The target is the DUF1878 domain-containing protein from Anaerobacillus.

Target sequence: METNEEKILKLEFYQELLLSVTNTAYPFYSLIINNKLSKKEVEEIFYLCKHLNNEYEKQKEEGFVTFFPLLTHFVGMLNYKLDPFQTLGALHDQGIYRDLTNELIKASKQT

Starting minibinder sequence: MEEKEKAKKALKKAIKEFLKEAKEKLEELEEEEDGNIEEKLLTETAIEVLEYLLKELDDGGIESVEKVAKKFKRLVTILKIYAEMQKENQ

Folding the sequences together gives this model.
């Protein structure tokens, strides 16, 4: 039977292993860990991305081809600990809402 | 007496003034017959974000001042960039 202390040590070791794997293969998770975001803060980021993705799909269906207002929403709402443009790149490279993040990266190149 | 409380009050005032201007801009855009759809949507988005920032400031008190100020500065910066791009498209 594993003790609670043994469970904690195992979780700490797994965290170290995940960090060593994450830095190149999982750049968004690396940002979360390196900037010490809580689970609640991460959930809020995913909620923001999901909301923006829903709006993106609606606007795309309506024939929109540029999405600067969605970029503005992302920049204004993103957790203050994360740089918006670095975060867009990390989300995109990790495949999280890839089409949305690609369009927001395109819009950001206008800045 | 407290500098942090003065900073919160100044930030709240600045956000409220910007929000008032955005709402007036939206009314002007809604009255235009062939108004810029992107500009209207951007203005609506800015209002939504500003209202969330005010709520975050009220809920978080003086501890939220720095994070709300950072988000507000980011929003203002990107909106100024958009305004400059609109002049170049004339």

All structures and binding effects described here are computed predictions, and none has been measured experimentally.

## Step 1: L41Q+E48R+L79H+I81V

Binder Leu41 rests against target Phe64 and Pro69, and Ile81 against target Thr111; Glu48 and Leu79 make only marginal contact. Predicted affinity falls sharply. Gln41 and Val81 keep the same partners, Arg48 and His79 find no lasting ones, and binder Val49 loses target His73. Placing a polar amide on a nonpolar patch may contribute.

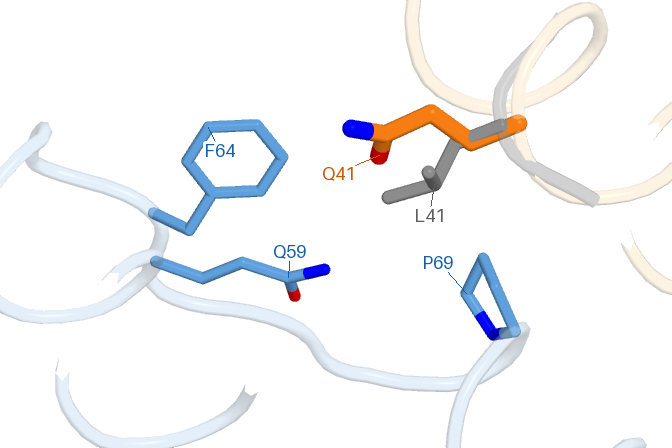
L41Q beside target Gln59, Phe64 and Pro69, with the old side chain gray, the new one orange and target residues blue. Only one of the repeated predictions is pictured each time, with dashes for its possible hydrogen bonds; the text follows the consensus of the predictions, so the two can differ.

## Step 2: K70R+L79W

Binder Lys70 lies against target Tyr80 and hydrogen-bonds to its backbone, while Leu79 grazes target Thr72. The result is a large predicted loss. Arg70 preserves both interactions and Trp79 makes no stable contact, so the contacts leave the loss unexplained.

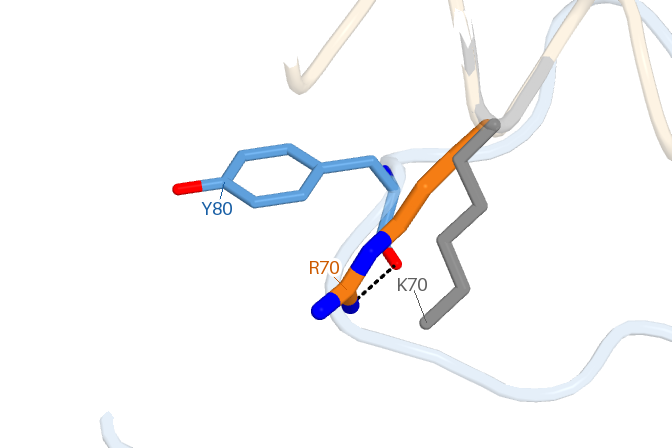
K70R beside target Tyr80.

## Step 3: T45V+E48D+L75T+Y82M

Binder Thr45 and Tyr82 contact target His73 and Phe68, respectively; Glu48 and Leu75 only brush the target. Predicted binding is much weaker. The variant has no reliable bound pose, although removing hydrophobic bulk at binder positions 75 and 82 is a plausible cause.

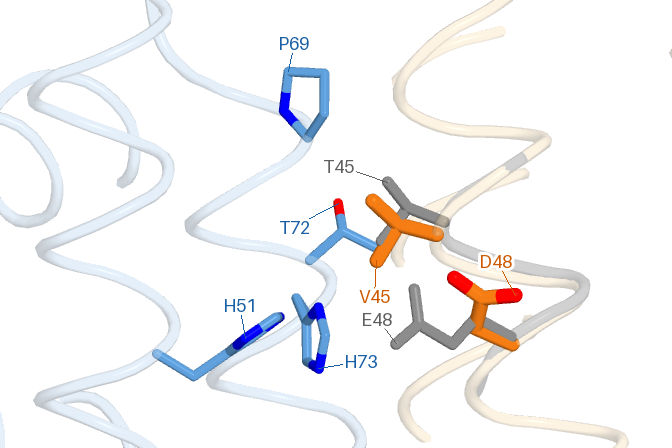
T45V+E48D overlaid on the parent pose, near target His51, Pro69, Thr72 and His73.

## Step 4: I37M+E38M+L75S+I78Y

Binder Ile37 touches target Phe64, Glu38 engages target Thr66 and Pro69, and Leu75 skims target Thr72. Binder Ile78 sits among target Phe68, Leu71, Thr72 and Val75. The combination is computed to be strongly unfavorable. No dependable complex emerges; tyrosine may be too bulky for the site that held isoleucine.

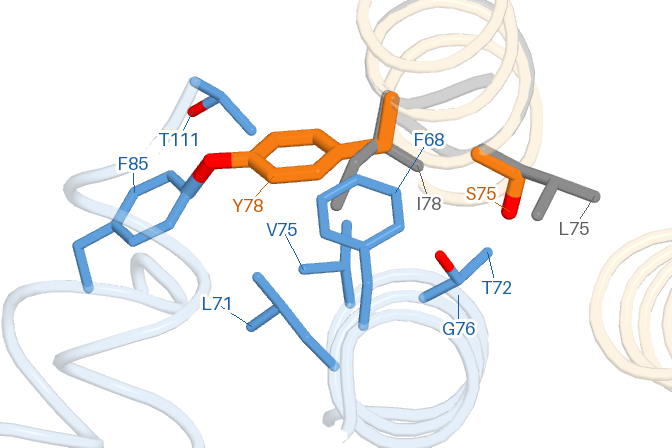
I78Y+L75S near target Phe68, Leu71, Thr72 and Val75.

## Step 5: E38L+V49S

Binder Glu38 hydrogen-bonds to target Thr66 and touches Pro69, while binder Val49 meets target His73, Gly76 and Met77. Predicted affinity drops steeply, and the binder's placement becomes uncertain. Leucine cannot form the side-chain hydrogen bond and serine offers less nonpolar surface, either of which could matter.

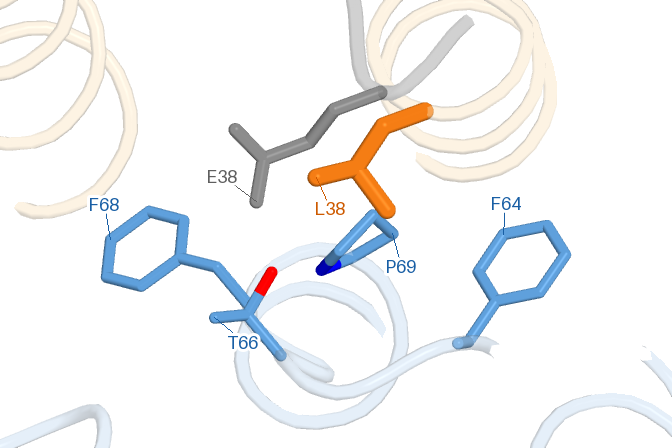
E38L near target Phe64, Thr66, Phe68 and Pro69.

## Step 6: K70L+R74M+I78H+Y82K

Binder Lys70 and Arg74 hydrogen-bond to the target backbone around Tyr80, while binder Ile78 and Tyr82 share target Phe68. A large predicted loss follows. Leu70 and Met74 retain some packing but lose those bonds, and His78 adds one to target Thr72. That bond probably cannot offset a looser hold on the loop and greater polarity beside target Phe68.

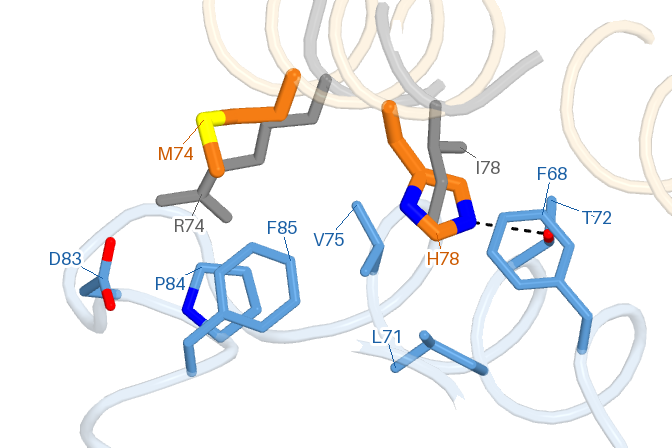
I78H+R74M near target Phe68, Thr72, Val75 and Pro84.

## Step 7: T45V+I78M

Binder Thr45 contacts target His73, and Ile78 occupies the site formed by target Phe68, Leu71, Thr72 and Val75. Predicted affinity rises, and this variant replaces the starting design as the parent sequence. Val45 adds target Pro69 and Thr72, and Met78 keeps isoleucine's partners. Binder Ile81 gains target Phe68, although Val49 loses target His73. A methyl in place of a hydroxyl, methionine's flexibility, or both may improve the fit to this largely nonpolar surface.

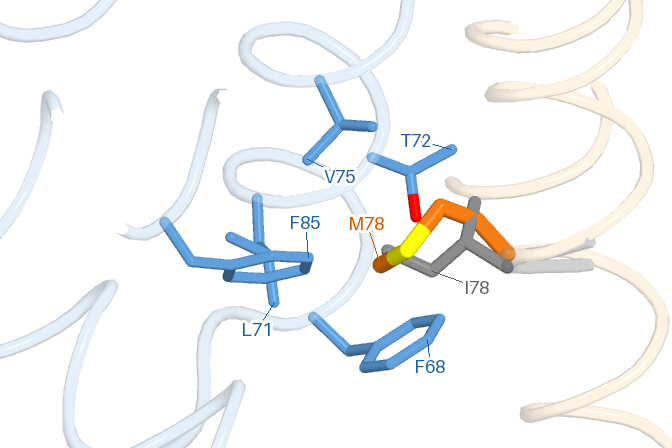
I78M among target Phe68, Leu71, Thr72, Val75 and Phe85.

## Step 8: L41A+L42I+V45T+Y82Q

Binder Leu41, Leu42 and Val45 surround target Pro69, and Tyr82 leans on target Phe68. Predicted binding weakens greatly. Ala41 and binder Ile37 lose target Phe64, Ile42 loses target Thr72, and Gln82 scarcely reaches the target. Reduced hydrophobic coverage probably outweighs the contacts gained elsewhere.

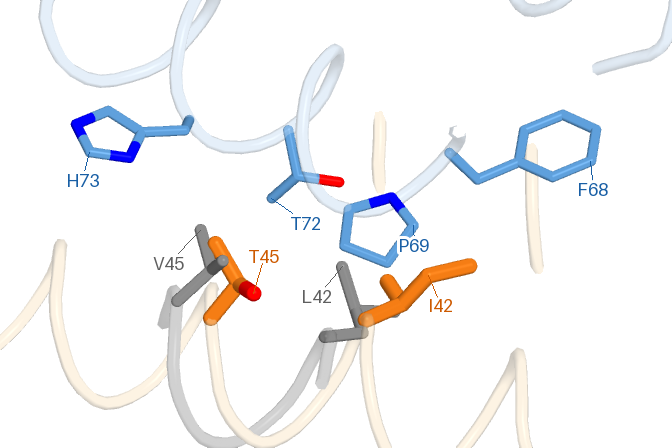
V45T+L42I near target Phe68, Pro69, Thr72 and His73.

## Step 9: L42V+K71R

Binder Leu42 contacts target Phe68, Pro69 and Thr72, whereas binder Lys71 makes only glancing contacts. The pair is computed to be unfavorable. Arg71 hydrogen-bonds to the backbone of target Met77 and Leu78, but Val42 loses target Thr72, and binder Val45, Lys70 and Ile81 each give up an interaction. The new bonds may come at the expense of the surrounding fit.

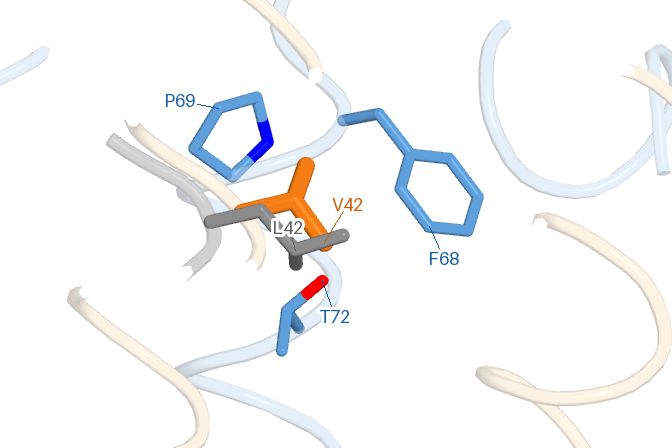
L42V beside target Phe68, Pro69 and Thr72.

## Step 10: Y52I+K71V+R74F+M78F

Binder Tyr52 touches target Met77, which Lys71 grazes. Binder Arg74 bonds to the backbone of target Leu78, Asn79, Tyr80 and Leu82, and binder Met78 fills the site by target Leu71. Predicted affinity falls far below that of the parent sequence. No trustworthy pose is found, possibly because Phe74 cannot supply arginine's hydrogen bonds and Phe78 is too rigid.

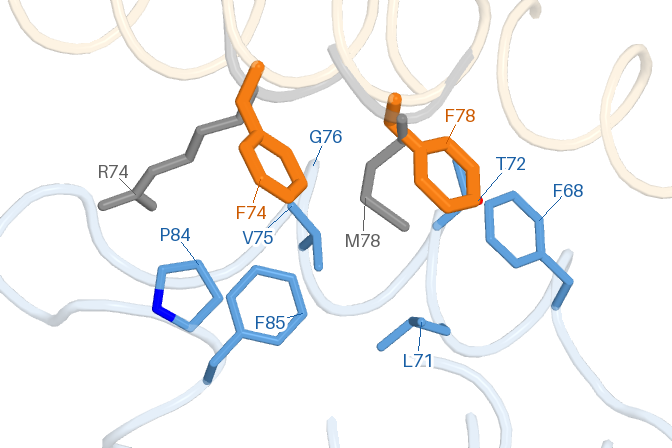
R74F+M78F overlaid on the parent pose, near target Phe68, Leu71, Val75 and Pro84.

## Step 11: I37A+L42A

Binder Ile37 covers target Phe64, and Leu42 spans target Phe68, Pro69 and Thr72. The predicted loss is large. Ala37 hardly reaches its partner, Ala42 retains only target Pro69, and binder Met78 loses target Thr72. The alanines together appear too small to cover this patch.

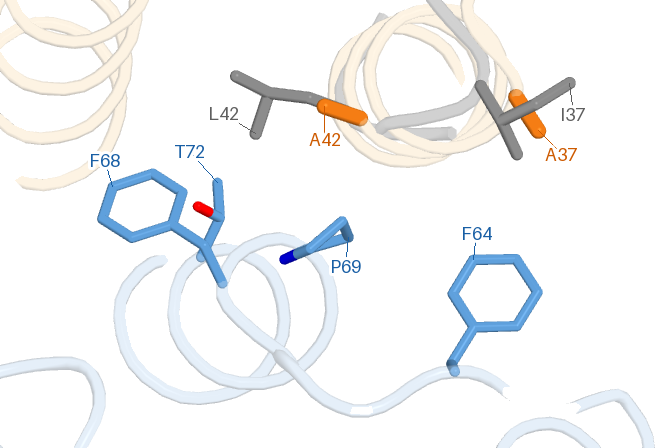
L42A+I37A near target Phe64, Phe68, Pro69 and Thr72.

## Step 12: K71I+L75A

Binder Lys71 lightly touches target Gly76, Met77, Leu78 and Tyr80, and binder Leu75 brushes target Thr72. Predicted binding is far weaker, with no well-defined complex. Such slight contacts do not explain the result; Leu75 might instead support the binder's own fold.

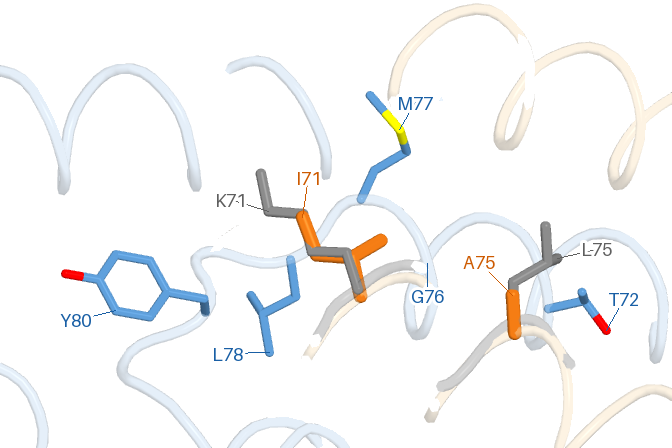
K71I+L75A near target Thr72, Gly76, Met77, Leu78 and Tyr80.

## Step 13: L41Y+R74L

Binder Leu41 contacts target Phe64 and Pro69, while Arg74 bonds to the target loop around Tyr80. These substitutions are computed to be highly unfavorable. Tyr41 hydrogen-bonds to target Gln59 but leaves Phe64, and Leu74 keeps only target Val75. Losing arginine's backbone bonds is a likely contributor.

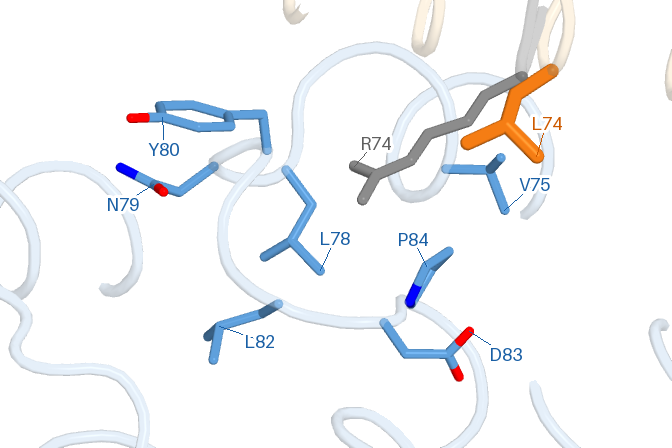
R74L near target Val75, Leu78, Asn79, Tyr80 and Leu82.

## Step 14: V45T+K70F+K71H+M78W

Binder Val45 and Met78 share target Thr72, while Lys70 bonds to the backbone of target Tyr80, which Lys71 skims. Predicted affinity declines sharply. The bound arrangement is unresolved, but tryptophan may overfill methionine's site.

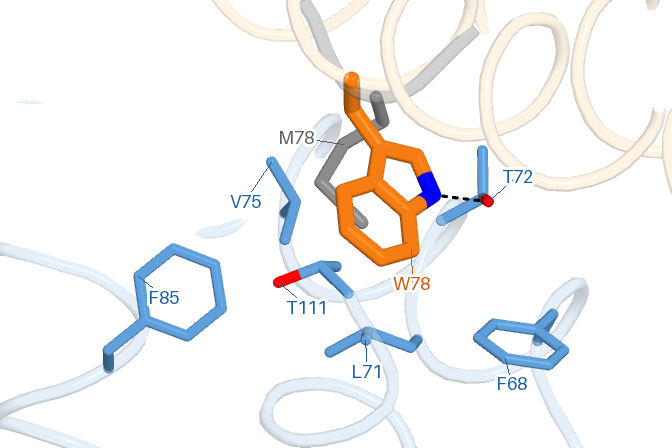
M78W near target Phe68, Leu71, Thr72 and Val75.

## Step 15: L42V+L50S+K67P+K70V

Binder Leu42 contacts target Phe68, Pro69 and Thr72. Binder Leu50 has no lasting target contact, Lys67 touches target Tyr80, and Lys70 bonds to that residue's backbone. The result is a predicted gain, and the variant becomes the parent sequence. Val42 keeps only target Pro69, Ser50 stays off the interface, and binder Glu66, Pro67 and Val70 gather against target Tyr80. Packing around this ring may compensate for the lost bond and contacts, though no single substitution can be credited.

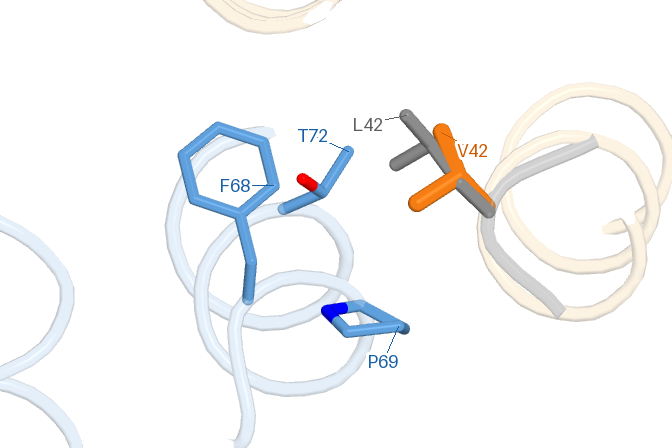
L42V near target Phe68, Pro69 and Thr72.

## Step 16: K71W+Y82I

Binder Lys71 grazes the target around Met77, and Tyr82 rests on target Phe68. Predicted binding is much weaker, and the parent sequence is retained. The variant cannot be placed reliably; crowding by tryptophan and loss of aromatic packing are possible causes.

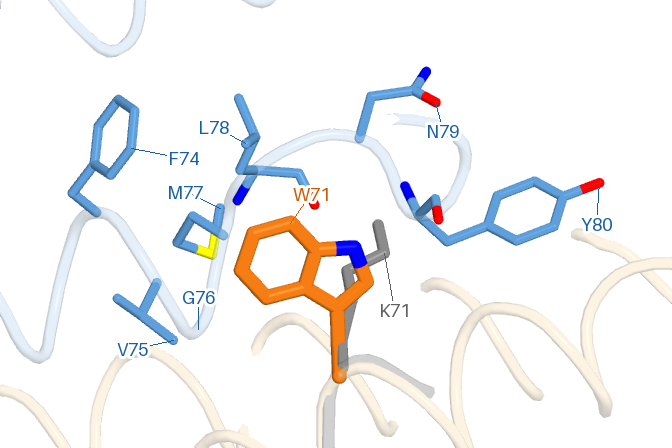
K71W overlaid on the parent pose, near target Gly76, Met77, Leu78 and Tyr80.

## Final design and target preferences

The best design comes from step 15 and carries L42V+T45V+L50S+K67P+K70V+I78M. Its predicted binding is far stronger than at the start, and its interface is modeled with confidence.

Final sequence: MEEKEKAKKALKKAIKEFLKEAKEKLEELEEEEDGNIEEKLVTEVAIEVSEYLLKELDDGGIESVEPVAVKFKRLVTMLKIYAEMQKENQ

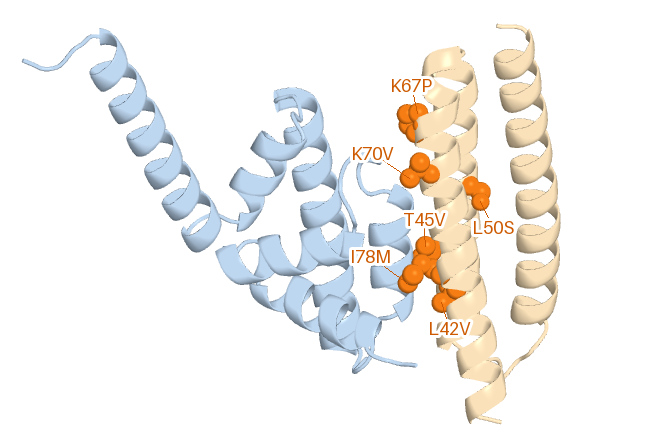
The final complex, with the target pale blue, the binder pale orange and side chains that differ from the start as orange spheres.

The predictions favor a mostly hydrophobic face spanning two binder helices. On helix 2, Ile37 and Leu41 cover target Phe64; Glu38, Val42 and Val45 meet target Pro69; and Val49 and Tyr52 reach target Met77. On helix 3, flexible Met78 fits among target Phe68, Leu71, Thr72 and Val75, with binder Ile81, Tyr82 and Met85 also covering Phe68. The target loop appears to suit arginine at binder position 74, donating hydrogen bonds to its backbone, and compact nonpolar residues at 67 and 70 against target Tyr80.

Because every step combines substitutions, individual preferences remain inferences. In the binder, the predictions argue against aromatic rings at 78, smaller residues at 75, paired alanines at 37 and 42, and replacement of Leu41, Lys71, Arg74 or Tyr82. They also disfavor gaining a hydrogen bond at the cost of established packing.